# Fitting a nanobody to a DUF1488 domain-containing protein

A phenylalanine sits in a loop near the end of the target, a DUF1488 domain-containing protein. The starting nanobody meets it with hydrophobic side chains from its framework and two of its three binding loops, CDR1 and CDR3. All structures and effects on binding described here come from computer prediction, not laboratory measurement.

Target sequence: MKSIEFPAGTPRYCAADLTLTCTASVDGTYACYAVTAEALEEHFGARSWRQEDLLQAMETHRGTIEDMARSLFKLTDSHDIVLRSGHFRFGM

Starting nanobody: QLQLVESGGGLVQAGGSMRLSCAASGTIINYIVGWHRQAPGKQRELVAKIVVGRTNYDDSVKGRFTISRDNTKNTVYLQMNSLKVEDTAVYYCAALNLRPPDYDYWGQGTQVTVSS

This is the structural model for those sequences.
């Protein structure tokens, strides 16, 4: 059984990728997940793809997004995952 | 680029049965595969999904619908029994890649109409 932790911290915005990135720990080893701007807008009410709107949507729904990241970390061997709209459409 | 083609839809009387098929253009072994539906004026909703031999169903269809897959034919099925008028919708086959990049792919949909 994988041990997955989500340290507190402000997501990092990447304009080139249009993502927010947060750190995680999988079995005590560094990991990270990104969430796409499109997913934040479609599923979490981000007003626009501007950094401030993405951050507000992310922080408002942080627990739900972390639950999805946990599910995907458990299904894959990757320590570097990207959460896209499809993951939320399927309800991982 | 995975392509999905649904078949099997049509008109059926309430209480009847129907089987939908979804043929994939390639292997689906590393995908979550599922059926979504959209009734007129409503949002698209997940009906059933299958991944690594596990299945999940929306509460409104539990006990009536069964999802299955045949990996040798790259095909996913939805067996729908005890159909109700409320099941009337366009049904979409969809697949989500578990290997990066994790894009999802969608069929064009097949109409299911349940008459009373």
């Amino acid at each position: 059984m994988k041990s997955i932790e989500f340290p507190a911290g402000t997501p990092r915005y990447c304009a080139a990728d249009l993502t927010l990135t947060c750190t995680a720990s999988v079995d005590g080893t560094y990991a990270c997940y990104a969430v796409t701007a499109e997913a934040l807008e479609e599923h979490f009410g981000a007003r626009s793809w501007r950094q401030e709107d993405l951050l507000q949507a992310m922080e408002t729904h942080r627990g739900t997004i972390e639950d999805m990241a946990r599910s995907l970390f458990k299904l894959t061997d990757s320590h570097d995952i990207v959460l896209r709209s499809g993951h939320f459409r399927f309800g991982m | 680029q995975l392509q999905l083609v649904e078949s099997g839809g049509g008109l059926v009387q309430a209480g009847g049965s129907m089987r939908l098929s979804c043929a994939a253009s390639g292997t689906i072994i590393n995908y979550i595969v599922g059926w979504h539906r959209q009734a007129p004026g409503k949002q698209r909703e997940l009906v059933a999904k299958i991944v690594v031999g596990r299945t999940n169903y929306d509460d409104s269809v539990k006990g009536r619908f069964t999802i299955s897959r045949d990996n040798t034919k790259n095909t996913v099925y939805l067996q729908m029994n005890s159909l109700k008028v409320e099941d009337t919708a366009v049904y979409y086959c969809a697949a989500l890649n578990l290997r990066p990049p994790d894009y999802d792919y969608w069929g064009q949909g097949t109409q299911v109409t349940v008459s009373s």

Numbering is sequential along each chain, making that phenylalanine target Phe90. Mutations are always in the binder, and each candidate is compared with the baseline, the best design so far.

## 1. Positions 98 and 103

With leucine 98 to methionine and tyrosine 103 to arginine, predicted affinity comes out far behind the starting design. In CDR3, Leu98 grazes target Leu72, Leu75 and Thr76, while Tyr103 rests against target Arg84. The candidate cannot be placed reliably, so its contacts offer no explanation.

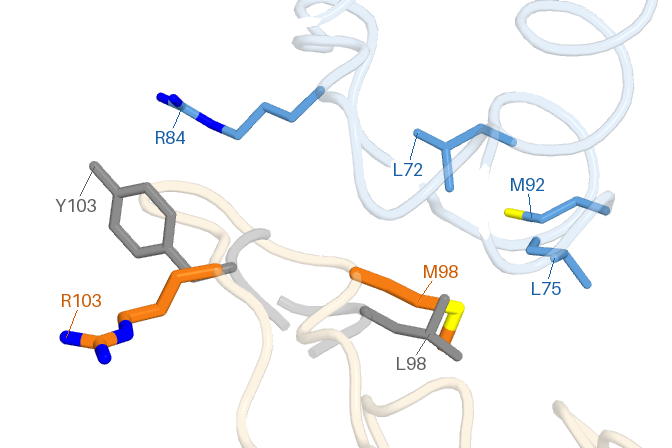
Leucine 98 to methionine and tyrosine 103 to arginine, with old side chains gray, new ones orange, and target Leu72, Leu75 and Arg84 blue. These views use one predicted model apiece and draw its polar contacts as dashes; a bond that most other predictions lack is treated as absent in the text.

## 2. Positions 96, 102, 103 and 104

Checked in silico, leucine 96 to aspartate, aspartate 102 to glutamate, tyrosine 103 to arginine and aspartate 104 to glycine look like a large downgrade. No dependable complex emerges. Plausibly, a charge is costly where Leu96 lay against target Gly86, His87 and Phe90. Glycine also cannot keep Asp104's salt bridge to target Arg89.

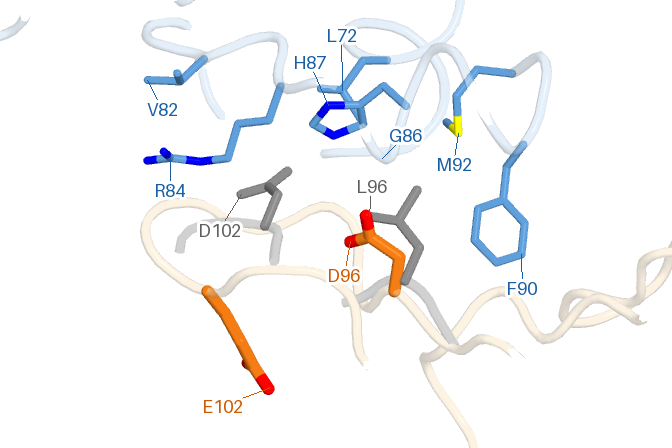
Leucine 96 to aspartate and aspartate 102 to glutamate, overlaid on the baseline pose near target Gly86, His87 and Phe90.

## 3. Positions 56, 96, 98 and 103

The model suggests that asparagine 56 to threonine, leucine 96 to isoleucine, leucine 98 to methionine and tyrosine 103 to arginine leave affinity far higher than before. This becomes the baseline.

The binder shifts. In CDR2, Thr56 gains a contact with target Met92. Ile96 keeps target Phe90 but trades Gly86 and His87 for Arg89. Flexible Met98 settles against target Ser71, Leu72, Leu75 and His87, with a backbone hydrogen bond to the last, while Arg103 only brushes target Arg89. Binder Ile32 gains target Met68 and His87, though binder Lys49 and Asp102 each lose a hydrogen bond.

The mutations at 98 and 103 fared badly in candidate 1, so the change at 56, 96 or both makes the difference, perhaps by permitting the new pose.

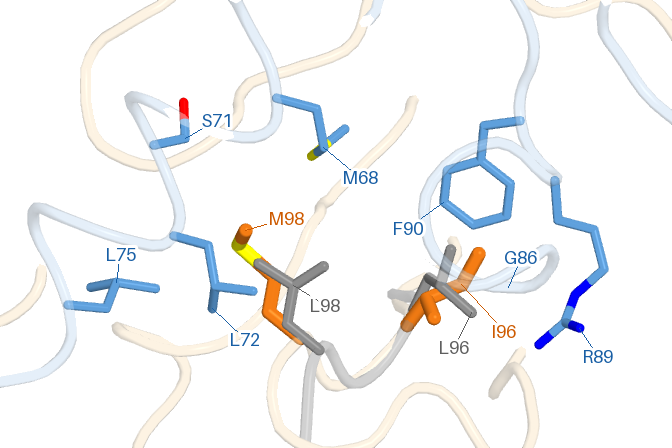
Leucine 98 to methionine and leucine 96 to isoleucine near target Leu72, Leu75 and Phe90, with the old binder overlaid on the new pose.

## 4. Positions 29 and 99

Carrying isoleucine 29 to alanine and arginine 99 to leucine, the binder is improved in predicted binding, and both mutations are kept. CDR1 position 29 skims target Leu75 either way. Arg99 touched target Leu72, Leu75 and Thr76 and hydrogen-bonded to the Leu75 backbone; Leu99 retains only Leu72. Lost contacts do not explain a gain, though leucine may suit this greasy patch better than a charge.

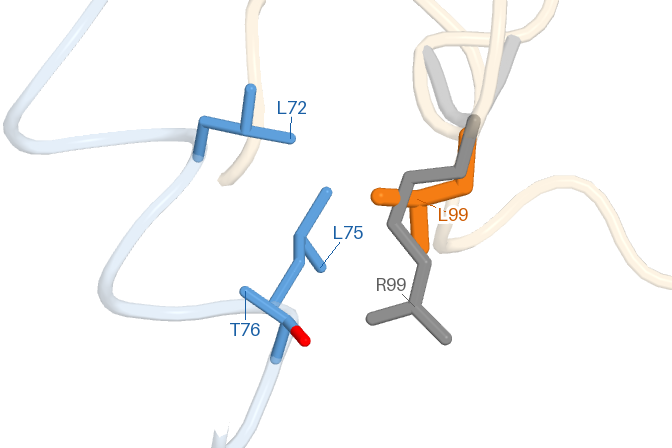
Arginine 99 to leucine beside target Leu72, Leu75 and Thr76.

## 5. Positions 29, 52, 101 and 102

Next come alanine 29 to aspartate, valine 52 to threonine, proline 101 to glutamate and aspartate 102 to tyrosine: predicted binding worsens sharply. In the baseline, Val52 meets target Ser71 and Leu75, Pro101 meets target Gly86 and His87, and Asp102's backbone bonds to target Arg89. Removing proline may loosen CDR3, but the candidate's placement is too uncertain to tell.

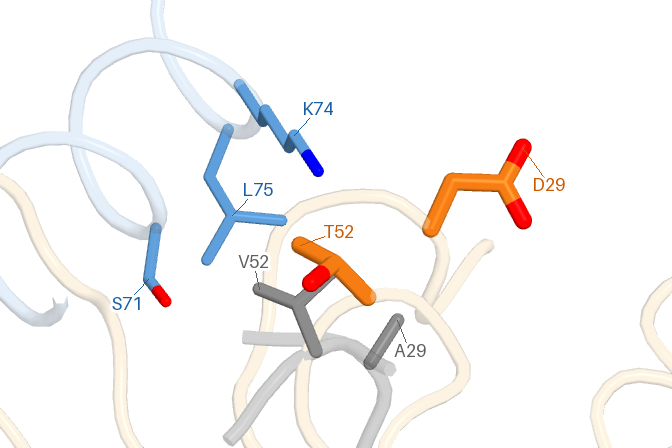
Valine 52 to threonine and alanine 29 to aspartate, with target Ser71, Lys74 and Leu75.

## 6. Positions 49 and 52

With lysine 49 to tyrosine and valine 52 to threonine, computed affinity comes out about even, and the baseline stays. Tyr49 exchanges a hydrogen bond to the target Gly91 backbone for contact with target Phe90. Thr52 keeps valine's contacts, reaches target Lys74 and hydrogen-bonds to target Ser71. Gains and losses may cancel.

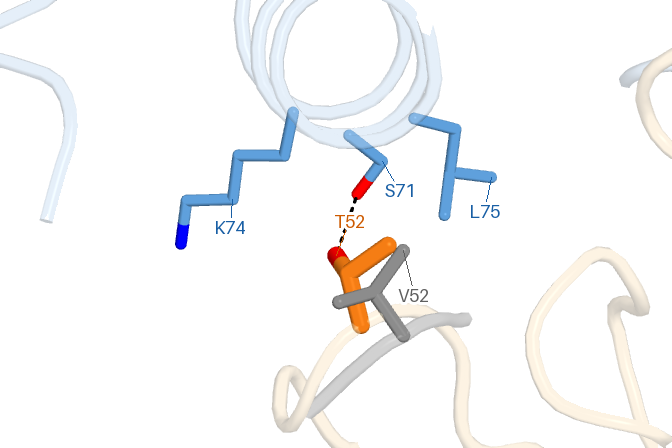
Valine 52 to threonine beside target Ser71, Lys74 and Leu75.

## 7. Positions 57 and 101

In silico, tyrosine 57 to isoleucine with proline 101 to methionine looks like a downgrade. Position 57 remains at the fringe of target Met92, and Met101 touches target Gly86 and His87 as proline did. The contacts leave the loss unexplained, although proline's rigidity may matter.

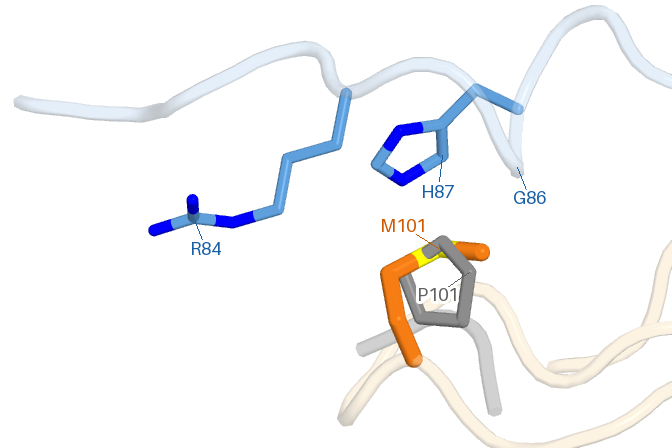
Proline 101 to methionine near target Arg84, Gly86 and His87.

## 8. Positions 30 and 94

The model suggests that asparagine 30 to arginine and alanine 94 to phenylalanine leave affinity far lower. Arg30 gains a hydrogen bond to the target Leu75 backbone. Phe94 still meets target Phe90, now joined by binder Trp106, but binder Ile32 loses target Met68 and Phe90, and binder Leu46 loses target Met92. The added ring may take up room that the target's ring needs.

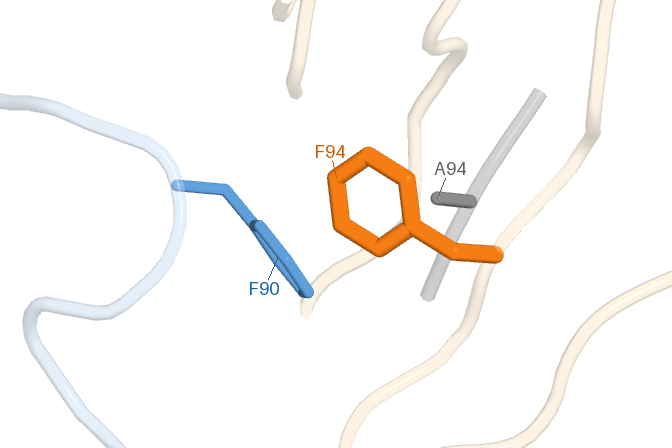
Alanine 94 to phenylalanine beside target Phe90.

## 9. Positions 30, 94, 96 and 98

Carrying asparagine 30 to alanine, alanine 94 to methionine, isoleucine 96 to aspartate and methionine 98 to histidine, the binder is greatly impaired in predicted binding. The model finds no convincing arrangement. Possible causes include bulk at 94 and charge at 96, both beside target Phe90 in the baseline, and the loss of methionine from target Leu72 and Leu75.

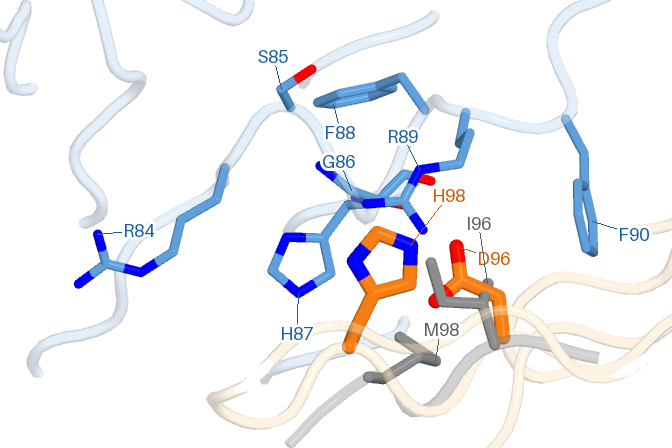
Methionine 98 to histidine and isoleucine 96 to aspartate, overlaid on the baseline pose near target His87, Arg89 and Phe90.

## 10. Positions 32, 94, 95 and 96

Here the mutations are isoleucine 32 to leucine, alanine 94 to leucine, alanine 95 to serine and isoleucine 96 to valine: modelled binding worsens greatly. Leu32, Leu94 and Val96 all touch target Phe90, with Ser95 still marginal. However, Leu32 loses target Met68 and His87, and the shorter Val96 loses target Arg89. Crowding at 94 is again a suspect, though never tested alone.

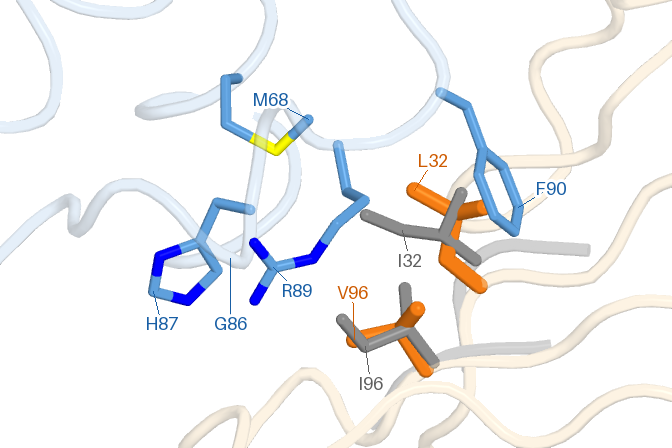
Isoleucine 32 to leucine and isoleucine 96 to valine among target Met68, His87, Arg89 and Phe90.

## 11. Positions 56 and 98

With threonine 56 to methionine and methionine 98 to glutamine, predicted affinity falls far behind the baseline. Met56 keeps target Met92. Gln98 retains the backbone bond to target His87 and adds a hydrogen bond to target Ser71, which binder Val52 stops touching. A polar amide against target Leu72 and Leu75 may cost more in shed water than the new bond repays.

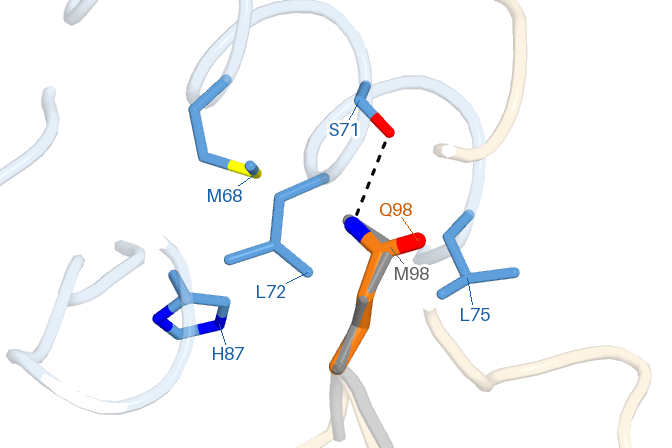
Methionine 98 to glutamine among target Ser71, Leu72, Leu75 and His87.

## 12. Positions 30, 32, 99 and 101

Checked computationally, asparagine 30 to tryptophan, isoleucine 32 to methionine, leucine 99 to methionine and proline 101 to histidine look like a severe downgrade. Ile32 and Pro101, both neighbours of target His87, are replaced together, and a large ring arrives near target Leu75. Without a trustworthy complex, the cause stays open.

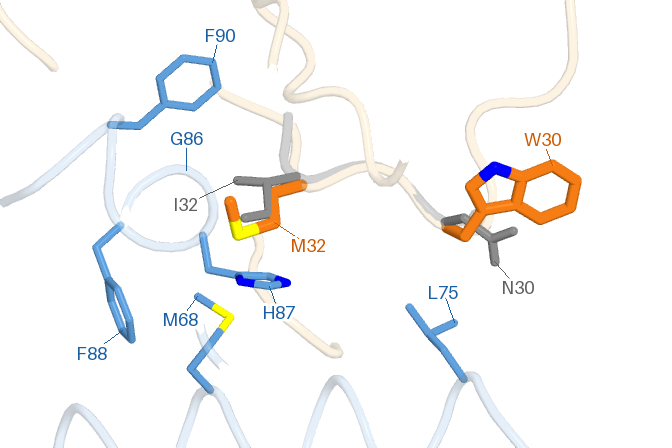
Isoleucine 32 to methionine and asparagine 30 to tryptophan, overlaid on the baseline pose near target Met68, Leu75, His87 and Phe90.

## 13. Positions 54 and 104

The model suggests that arginine 54 to leucine and aspartate 104 to alanine leave affinity about where it was, so neither is kept. Leu54 lies against target Asp67 as arginine did. Ala104 gives up the salt bridge to target Arg89, suggesting that this bridge is dispensable unless Leu54 compensates.

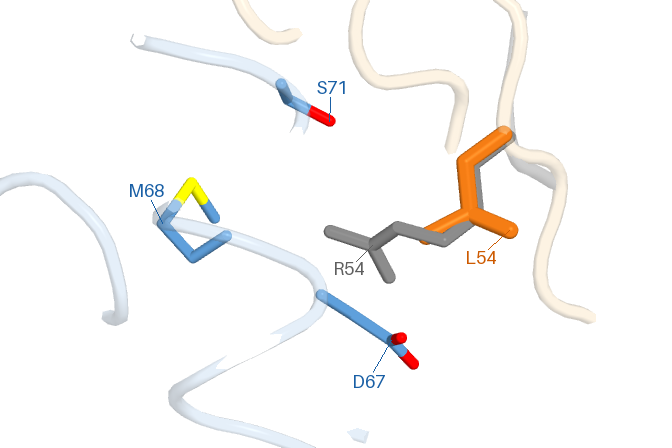
Arginine 54 to leucine near target Asp67, Met68 and Ser71.

## 14. Positions 52 and 54

Carrying valine 52 to tryptophan and arginine 54 to asparagine, the binder is impaired in computed binding. Trp52 touches target Lys74 and Leu75 but loses Ser71, as does binder Met98. Asn54 leaves target Asp67 to hydrogen-bond with that serine. The bulky indole may disturb the close fit along the target helix.

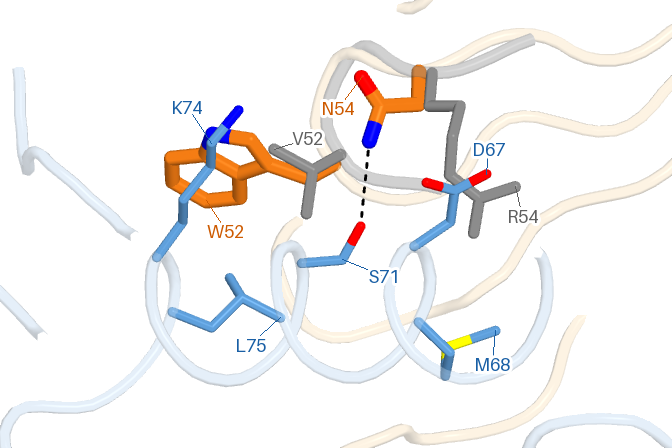
Valine 52 to tryptophan and arginine 54 to asparagine beside target Asp67, Ser71, Lys74 and Leu75.

## 15. Positions 53 and 100

Now consider glycine 53 to aspartate and proline 100 to asparagine: predicted binding improves, and both join the baseline. Where glycine had no stable partner, Asp53 forms a salt bridge with target Lys74. Position 100 stays off the target, but binder Pro101 gains target Arg84 and a backbone hydrogen bond to target Arg89. Binder Met98 and Leu99 lose packing against target His87 and Leu72, respectively. The charge pair, a reshaped CDR3 or both could explain the gain.

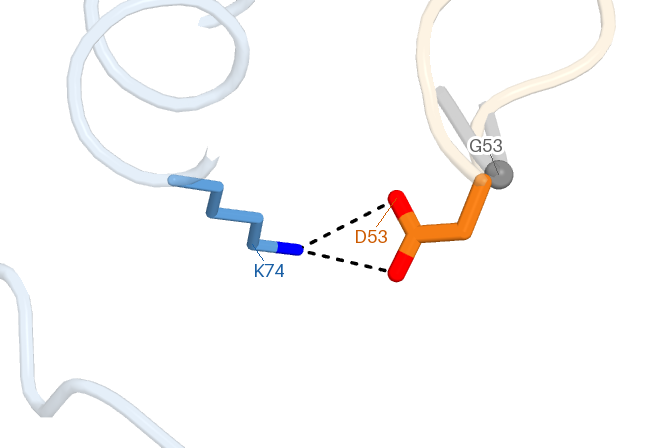
Glycine 53 to aspartate beside target Lys74.

## 16. Positions 57 and 96

With tyrosine 57 to methionine and isoleucine 96 to glutamine, expected affinity comes out behind the baseline. Position 57 remains peripheral. Gln96 hydrogen-bonds to the target Gly86 backbone and keeps Phe90 but loses Arg89. An amide is probably a poorer neighbour for the aromatic ring than a hydrocarbon.

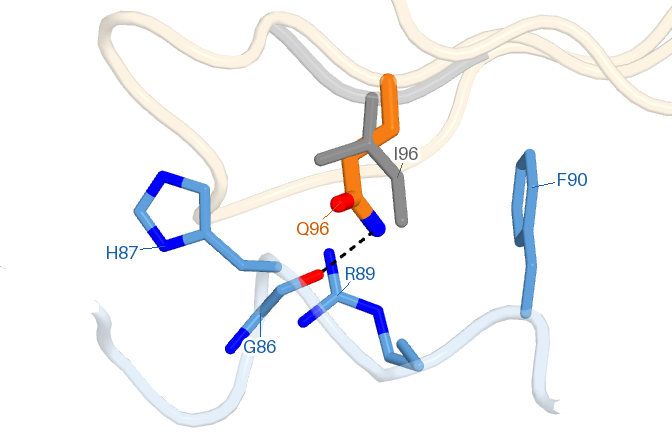
Isoleucine 96 to glutamine near target Gly86, Arg89 and Phe90.

## 17. Positions 54 and 103

In silico, arginine 54 to leucine with arginine 103 to proline looks like a wash, and the baseline stands. Leu54 maintains contact with target Asp67, while position 103 still hardly reaches target Arg89. Binder Asp102 gains a salt bridge to that arginine without evident net benefit.

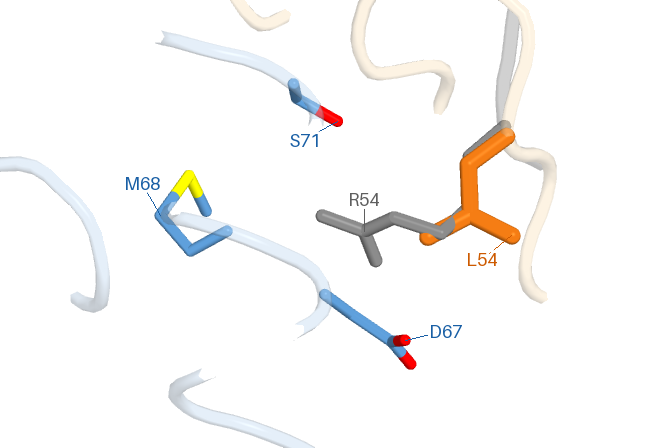
Arginine 54 to leucine alongside target Asp67, Met68 and Ser71.

## 18. Positions 32 and 104

The model suggests that isoleucine 32 to leucine and aspartate 104 to glutamate leave affinity roughly unchanged; neither is adopted. Glu104 preserves the bridge to target Arg89. Leu32 keeps target Phe90 but loses Met68 and His87, which binder Met98 picks up, perhaps compensating. This hints that Leu32 was not the main problem in candidate 10.

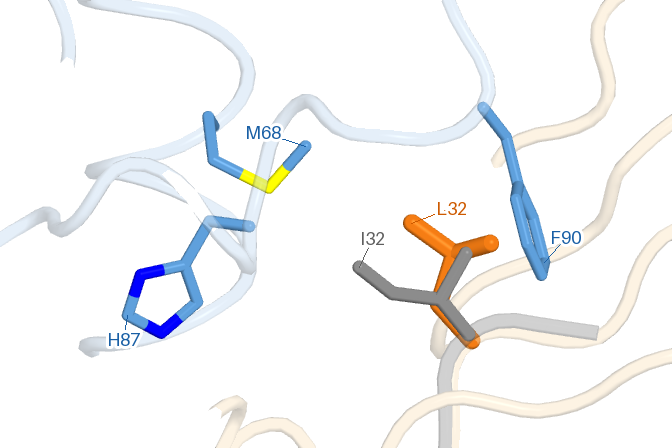
Isoleucine 32 to leucine near target Met68, His87 and Phe90.

## 19. Positions 54, 57, 58 and 96

Carrying arginine 54 to lysine, tyrosine 57 to arginine, aspartate 58 to leucine and isoleucine 96 to tyrosine, the binder is heavily impaired in predicted binding. Lys54 forms a salt bridge with target Asp67, while positions 57 and 58 lose their faint contact with target Met92. Tyr96 keeps target Phe90 but swaps Arg89 for Gly86 and His87. Its ring may displace binder Pro101, which loses target Arg84 and Gly86.

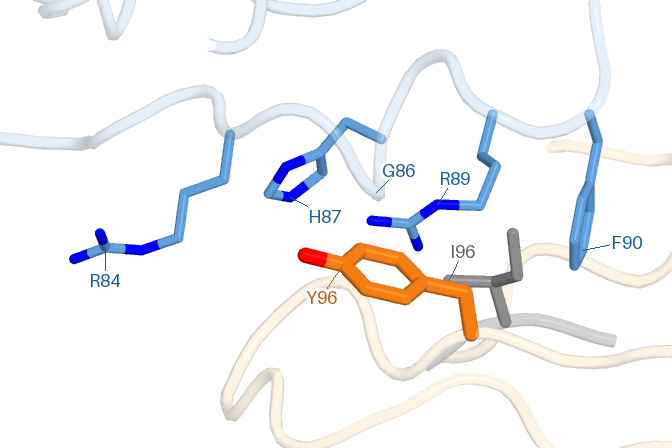
Isoleucine 96 to tyrosine among target Arg84, Gly86, His87, Arg89 and Phe90.

## The resulting design

Candidate 15 is the best overall, predicted to bind far better than the start. It accumulates Ala29, Asp53, Thr56, Ile96, Met98, Leu99, Asn100 and Arg103.

Final sequence: QLQLVESGGGLVQAGGSMRLSCAASGTIANYIVGWHRQAPGKQRELVAKIVVDRTTYDDSVKGRFTISRDNTKNTVYLQMNSLKVEDTAVYYCAAINMLNPDRDYWGQGTQVTVSS

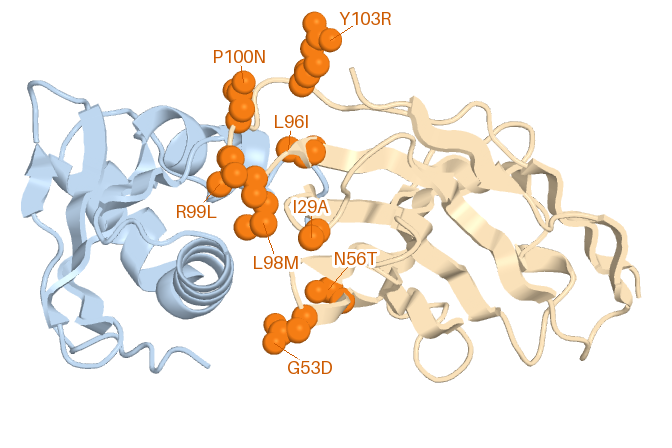
The whole final complex, with the target pale blue, the binder pale orange and side chains that differ from the start as orange spheres.

## What this target wants

The predictions favor a largely hydrophobic pocket for target Phe90, lined by binder Ile32, His36, Leu46, a small Ala94 and a medium-sized, aliphatic Ile96. Along the target helix from Ser71 to Leu75, they favor flexible, nonpolar Met98, compact Val52 and hydrophobic Leu99, with acidic Asp53 facing target Lys74. Binder Pro101 covers target Gly86 and His87, and binder Thr56 meets target Met92. Binder positions 54, 103 and 104 tolerate some change.

Because mutations came in groups, these individual preferences are inferences. The predictions argue against enlarging binder position 94, putting polar, charged or aromatic groups at 96, making 98 polar, adding bulk at 52 or replacing Pro101. A new hydrogen bond or salt bridge is no assurance of better predicted binding when the nonpolar fit is disturbed.